User: The target is probable endopeptidase MT2245 from Mycobacterium tuberculosis, specifically its NlpC/P60 domain.

Target sequence: GGDRTAVVQAALTQVGAPYAWGGAAPGGFDCSGLVMWAFQQAGIALPHSSQALAHGGQPVALSDLQPGDVLTFYSDASHAGIYIGDGLMVHSSTYGVPVRVVPMDSSGPIYDARRY

Starting minibinder: DEKKLEEFKKLNKKIYEELKKELKEIGEKNPGESLASQLRIFFELNKEFEEEYFKKIREELSPELAKEAEENYYELMTEVVKDFIKEFMKKQNQ

In silico complex, binder last:
Amino acid sequence: GGDRTAVVQAALTQVGAPYAWGGAAPGGFDCSGLVMWAFQQAGIALPHSSQALAHGGQPVALSDLQPGDVLTFYSDASHAGIYIGDGLMVHSSTYGVPVRVVPMDSSGPIYDARRY
Amino acid sequence: DEKKLEEFKKLNKKIYEELKKELKEIGEKNPGESLASQLRIFFELNKEFEEEYFKKIREELSPELAKEAEENYYELMTEVVKDFIKEFMKKQNQ
Repeated sequence: GGDRTAVVQAALTQVGAPYAWGGAAPGGFDCSGLVMWAFQQAGIALPHSSQALAHGGQPVALSDLQPGDVLTFYSDASHAGIYIGDGLMVHSSTYGVPVRVVPMDSSGPIYDARRY
Repeated sequence: DEKKLEEFKKLNKKIYEELKKELKEIGEKNPGESLASQLRIFFELNKEFEEEYFKKIREELSPELAKEAEENYYELMTEVVKDFIKEFMKKQNQ
């Protein structure tokens, strides 16, 4: 598969990992830390910041989402996840909740979608 | 309230076993579908149950204990999905 296949596969291997503020490695992730780590496995360096993720790469219309696209949420782009297809994403959301697959519309209003 | 929390944790374990069987069956009945498609089916089939179940948890427990019961449920549900993903990836990489 391509680079985005590797990103999705890497992120999915971390389902069950705990949320950790400032975390960006197996054993604990915050939202942008999971995104950054997953892309690193495909050789792509991204910032550890959901706000930075919301403004990089190429913009993507929601009707054109592909697995591996980065979704960001809320008016301040304070949350991020990785789209995996069929309206689902993988993300590390908050304390006490492990990395998990959820419907993309379960996390709040979408700020933007970006393709790296 | 602590006794009710332990009852919900026991129920969560029973639900975990049923969800594990259900997701396995979804995989078997939908061969060739993407991982995301199979998980979407699973989430849609369980959506109404989860909404009613969490409503019951919140009605019967204080906010702090309800959160603990819900986190226990999410931890178990995540294990169901995690194991399914591992099996799916093994088959895809063979």

Advisor: All structures and outcomes here are predictions rather than measurements, and real binding may differ.

User: What do the binder mutations L45E, E71N and M89R do?

Advisor: The design ranks about the same, so the start is kept. Arg89 hydrogen-bonds to the target's Gln9, where methionine lay against Gln9 and Leu12. Asn71 settles against target Gly96, and position 45 stays out of the interface. New polar contacts may offset the lost packing on Leu12.

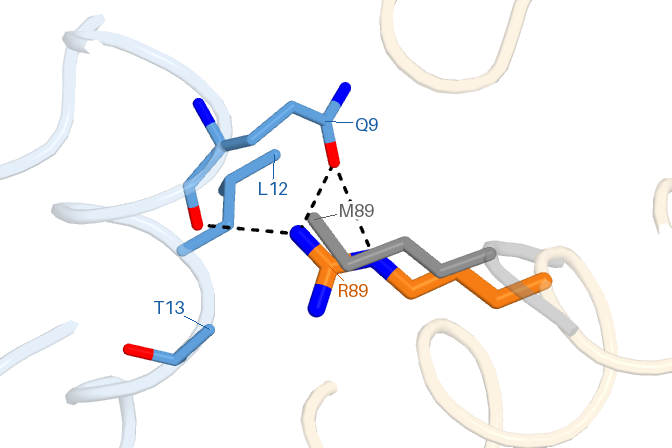
M89R beside target Gln9, Leu12 and Thr13, with the old side chain gray, the new one orange and target residues blue. Here and below, any dashes link polar atoms that lie close in one sampled model; the discussion ignores those that don't recur across predictions.

User: How about A36Q, E60K and K82R?

Advisor: This is expected to be a much weaker binder, with no reliable placement on the target. Ala36 originally fits against the target's Ile84, Gly85 and Asp86, Lys82 meets target Val15, and Glu60 has no lasting partner. Glutamine may suit the alanine's niche poorly, though its effect is not isolated.

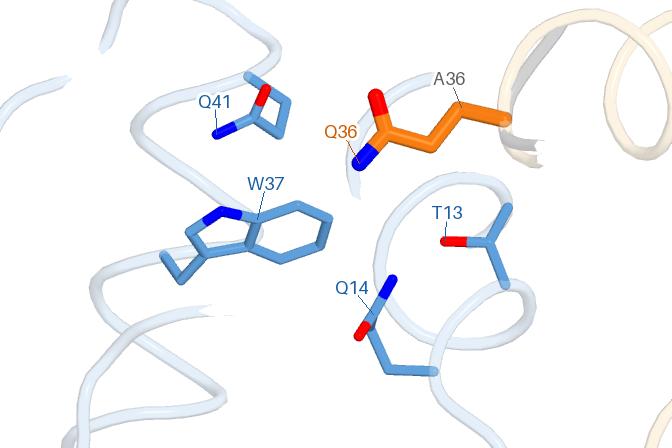
A36Q, with the old binder laid onto the new pose and target Thr13, Gln14, Trp37 and Gln41 drawn.

User: And S34T, A36R and T78Q?

Advisor: The variant ranks far lower, and its binding position is uncertain. The mutations alter Ser34, which hydrogen-bonds to target Asp86, the nearby Ala36, and Thr78, which rests on target Val15 and Pro98. Longer polar side chains may not fit these spots.

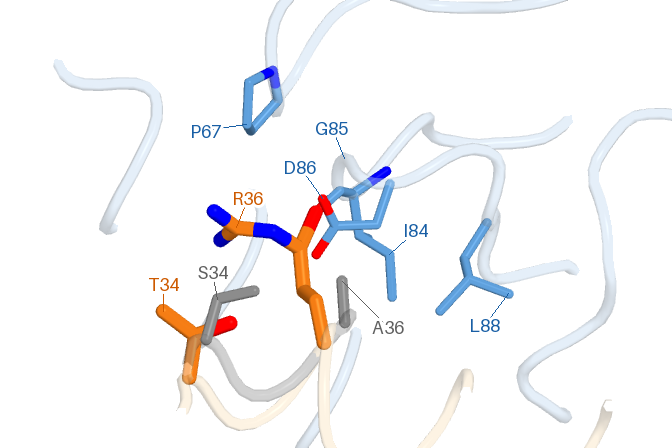
A36R and S34T near target Ile84, Gly85, Asp86 and Leu88.

User: What happens with S37Y, K82W and I85L?

Advisor: It is predicted to bind far more weakly. In the start, Ser37 has a backbone hydrogen bond with target Asp86, while Lys82 and Ile85 together cover target Val15 and Leu12. The added rings might crowd these sites, but there is no dependable pose to show it.

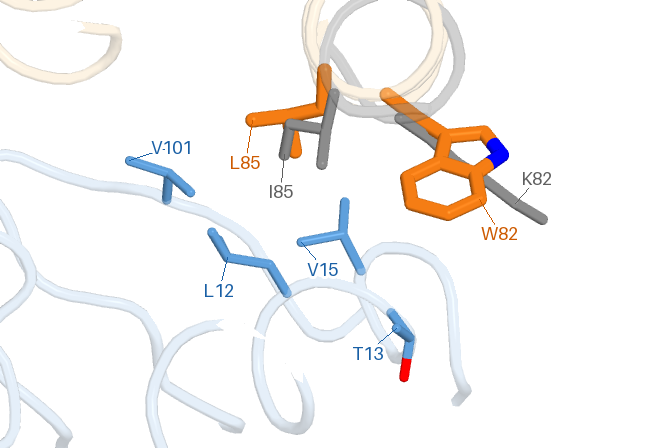
I85L and K82W with target Leu12, Thr13, Val15 and Val101.

User: What about F43L, E71N and M89F?

Advisor: The modelled interface improves slightly, making this the best design so far. Leu43 keeps the contact with target Leu88 but gives up Val101. Asn71, like the glutamate, only grazes the target loop around Gly96, and Phe89 takes over methionine's packing on target Gln9 and Leu12. The contacts do not reveal which mutation helps.

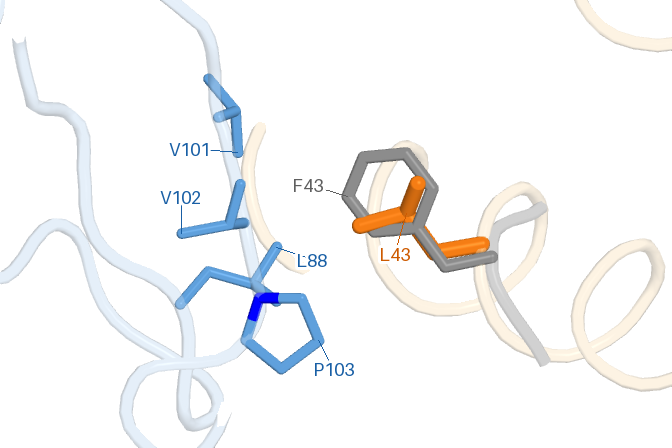
F43L among target Leu88, Val101, Val102 and Pro103.

User: Building on that, what do S37N, R40M and N71L give?

Advisor: The combination is computed to be strongly unfavorable, leaving no trustworthy pose. Ser37 and Arg40 both hydrogen-bond with target Asp86 beforehand, and Arg40 also leans on target Leu88, whereas Asn71 is peripheral. Methionine lacks arginine's hydrogen-bond donors, so a looser hold on the Asp86 loop is plausible.

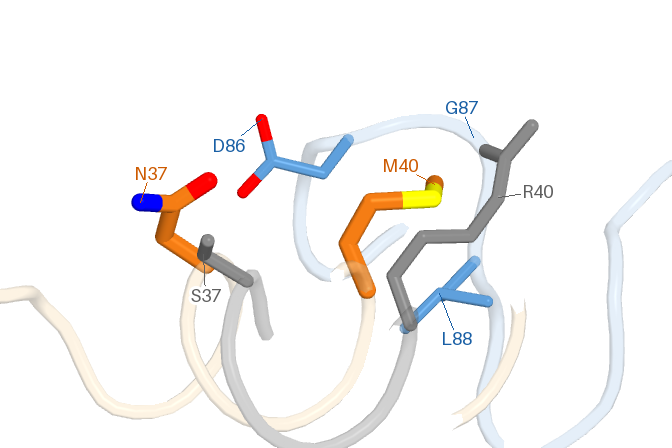
R40M and S37N by target Asp86, Gly87 and Leu88.

User: Suppose the mutations are L19N, Y74K and K82R?

Advisor: Predicted binding hardly changes, and they are not kept. Lys74 lies along target Arg100 as tyrosine did, but brings like charges together. Arg82 still meets target Val15, and position 19 stays off the interface. Added packing, including the binder's Glu75 on target Pro98, may compensate for the repulsion.

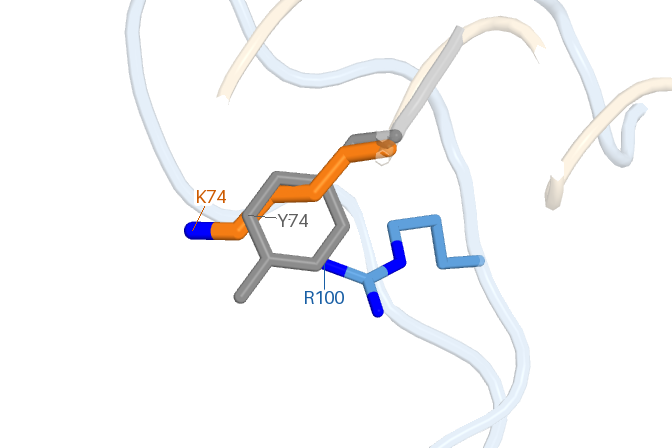
Y74K next to target Arg100.

User: What does Y74D do alone?

Advisor: It is predicted to bind more tightly and becomes the best design so far. Tyrosine's packing on target Arg100 gives way to a salt bridge from Asp74. Pairing opposite charges probably explains the gain, which comes even though the binder's Arg40 loses its hydrogen bond to the backbone of target Asp86.

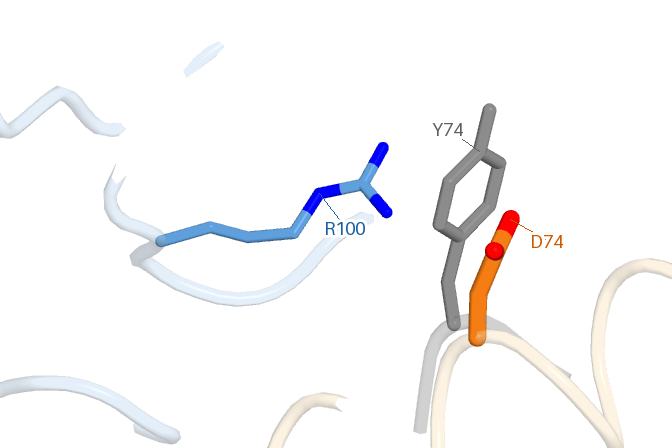
Y74D next to target Arg100.

User: From there, how do A36Q, Q38A and D74N fare?

Advisor: The modelled interface deteriorates sharply. Asn74 reduces the salt bridge with target Arg100 to a hydrogen bond. Gln36 adds a hydrogen bond to the backbone of target Ile84, but the binder's Ser37 and Leu43 lose their respective holds on target Asp86 and Leu88. Position 38 has no steady partner. Both the missing charge and the bulk at 36 could contribute.

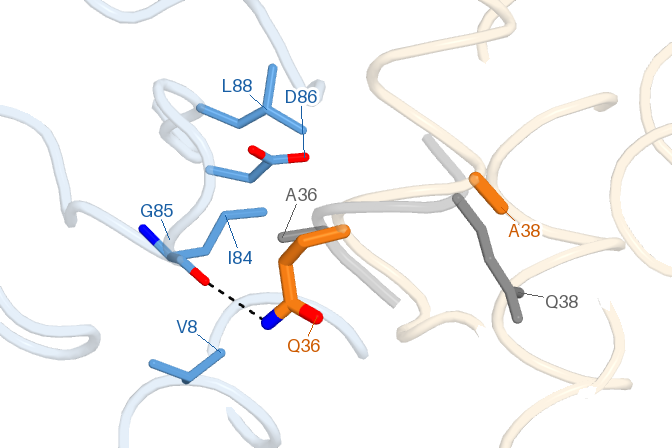
A36Q and Q38A with target Ile84, Gly85, Asp86 and Leu88.

User: And A36V, L43F and E75R?

Advisor: This one ranks lower. Val36 extends its packing to target Asp86 and Leu88, Phe43 adds target Val101 and Pro103, and position 75, previously unengaged, reaches target Gly96 and Pro98. However, the binder's Ile85 and Phe89 come away from target Leu12, and Phe89 from Gln9 too. Added bulk in one area may lift another off the surface.

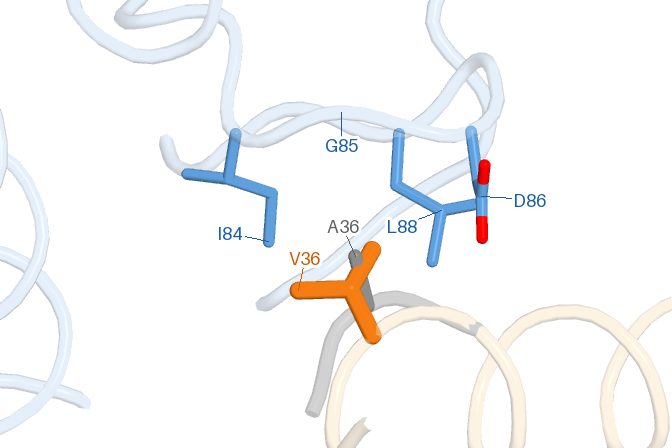
A36V against target Ile84, Gly85, Asp86 and Leu88.

User: What comes of D74Y, T78A and K86Q?

Advisor: The result is expected to be a stronger binder and is now the best design so far. Tyr74 trades the salt bridge for packing on target Val97 and Arg100. Ala78 retains threonine's contact with target Pro98, and position 86 remains without a partner. The binder's Ala36 and Arg40 gain packing on target Asp86, and its Leu43 on target Val102. Since tyrosine alone ranks below aspartate, the accompanying mutations probably matter, perhaps because the smaller Ala78 allows a closer fit.

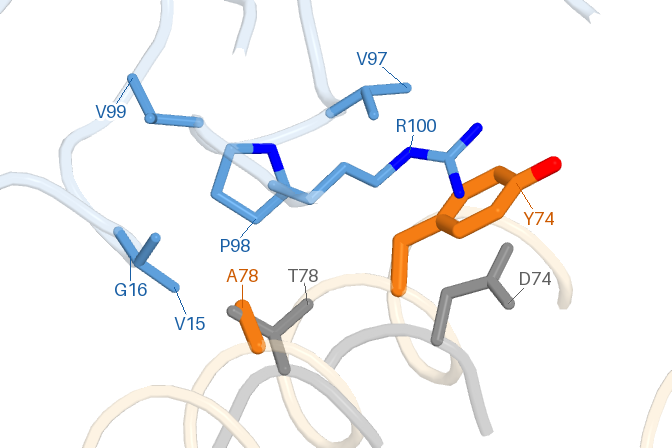
T78A and D74Y with target Val15, Val97, Pro98 and Arg100.

User: With those in place, what about A36V, Y74K and F89R?

Advisor: The ranking is essentially level, so nothing is carried forward. Val36 adds target Leu88, while the binder's Ser34 and Ser37 lose their hydrogen bonds with target Asp86. Lys74 preserves tyrosine's packing despite the like charge of target Arg100. Arg89 gives up target Leu12 but hydrogen-bonds to the backbone of Gln9. Gains and losses appear to cancel.

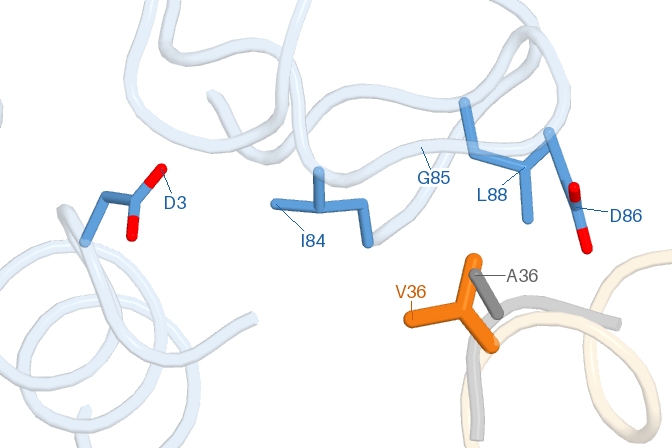
A36V near target Asp3, Ile84, Gly85, Asp86 and Leu88.

User: What is the effect of E75R by itself?

Advisor: It is computed to be roughly neutral and is left out. Glu75 only brushes target Gly96 and Pro98, whereas arginine rests on Pro98. Other contacts slip, including that of the binder's Phe89 with target Leu12, which may erase any benefit.

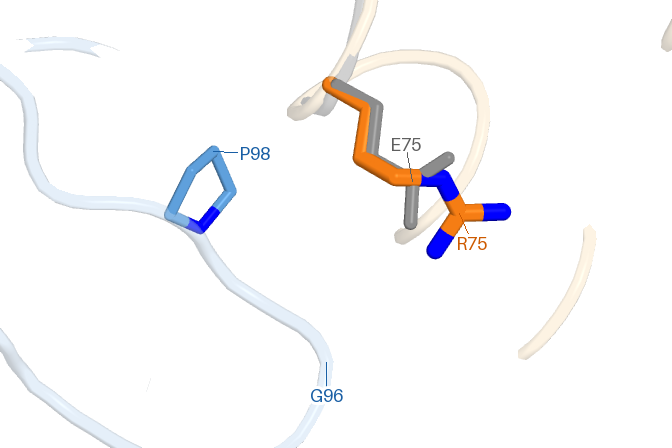
E75R beside target Gly96 and Pro98.

User: And F42W?

Advisor: Expected binding stays about the same, and Phe42 remains. Neither ring makes lasting contact with the target, which probably explains why the extra size brings nothing.

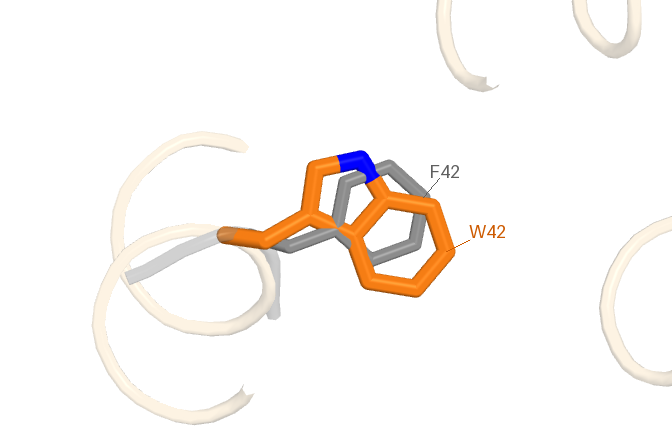
F42W, with no target residue near enough to draw.

User: How does A36V do as a single mutation?

Advisor: It ranks alongside the best design so far, which keeps alanine. Valine again reaches target Leu88, and the binder's Ser34 and Ser37 again lose their hydrogen bonds with target Asp86. This step suggests that the branched side chain buys nonpolar contact at the cost of polar ones.

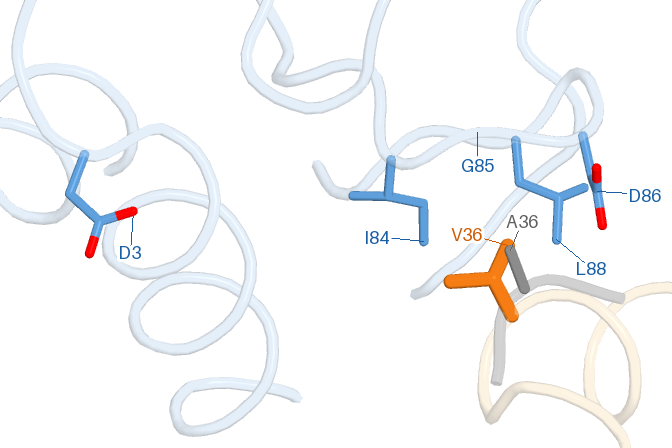
A36V with target Asp3, Ile84, Gly85, Asp86 and Leu88.

User: What about S37K, Y74K and F89K?

Advisor: The modelled interface is about as good as before, and these are not adopted. Lys37 maintains the backbone hydrogen bond with target Asp86 and now also lies against that acidic residue. Lys74 keeps the packing on target Val97 and the similarly charged Arg100, while Lys89 leaves target Leu12 and merely skims Gln9 and Thr13. A positive charge near Asp86 may offset those drawbacks.

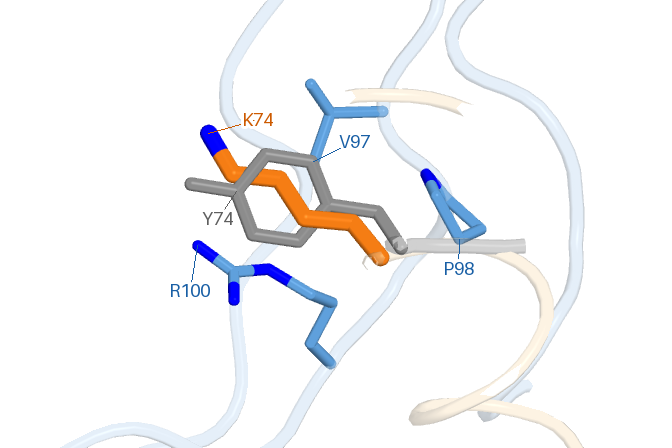
Y74K by target Val97, Pro98 and Arg100.

User: And A36N, F89N and Q92D?

Advisor: That design is predicted to bind more weakly. Asn36 hydrogen-bonds to target Asp86 and the backbone of Ile84, but the binder's Ser34 and Ser37 lose their bonds with Asp86. Asn89 scarcely reaches target Gln9 and no longer covers Leu12, and position 92 stays out of contact. The new bonds seem only to replace old ones while nonpolar packing is lost.

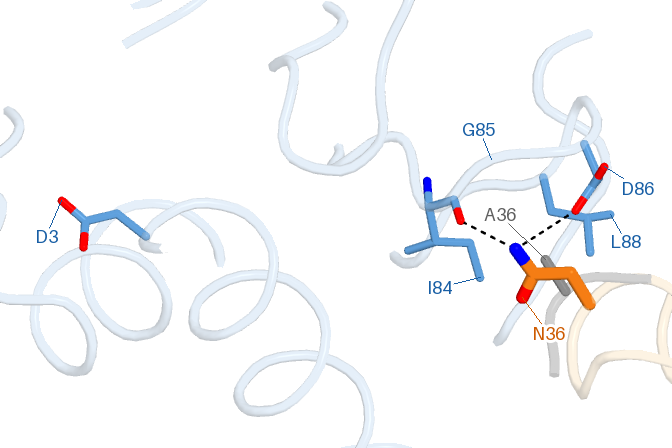
A36N near target Ile84, Gly85, Asp86 and Leu88.

User: Which design is best overall?

Advisor: The one from the D74Y, T78A and K86Q step, which ranks far higher than the start. With Tyr74 restored, its net mutations are F43L, E71N, T78A, K86Q and M89F, and its interface is predicted with confidence.

Final sequence: DEKKLEEFKKLNKKIYEELKKELKEIGEKNPGESLASQLRIFLELNKEFEEEYFKKIREELSPELAKEAENNYYELMAEVVKDFIQEFFKKQNQ

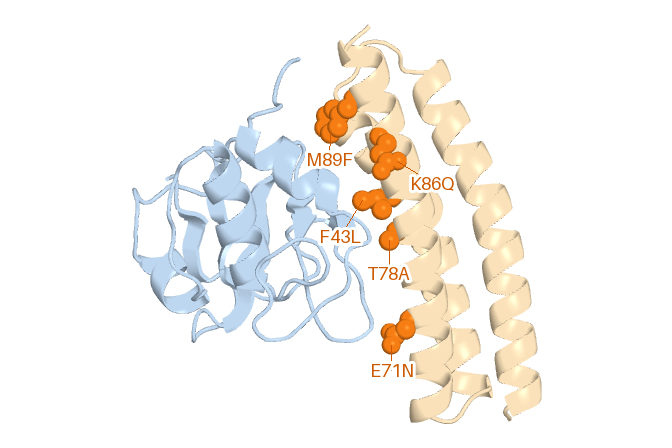
The whole final complex, with the target pale blue, the binder pale orange and side chains that differ from the start as orange spheres.

User: What does this target want from a binder?

Advisor: The predictions favor a polar grip on the target's Asp86 loop, supplied by the binder's Ser34, Ser37 and Arg40, with a small residue at 36. Alanine fits and valine is tolerated, but every combination placing glutamine, asparagine or arginine there ranks lower. Nearby, the binder's nonpolar Leu39 and Leu43 cover the target strands at Leu88, Val101 and Val102.

On the binder's third helix, position 74 faces target Arg100. Aspartate is favored there with Thr78, while tyrosine does well alongside Ala78 and Gln86. Ala78 sits on target Pro98, and Val81, Lys82, Ile85 and Phe89 offer a largely nonpolar face to target Val15, Leu12 and Gln9. Position 89 also accepts long basic residues in combinations.

The predictions argue against large or polar residues at 36, against changing several of the Asp86 partners at once, and against adding bulk that wins a local contact while loosening the rest of the interface.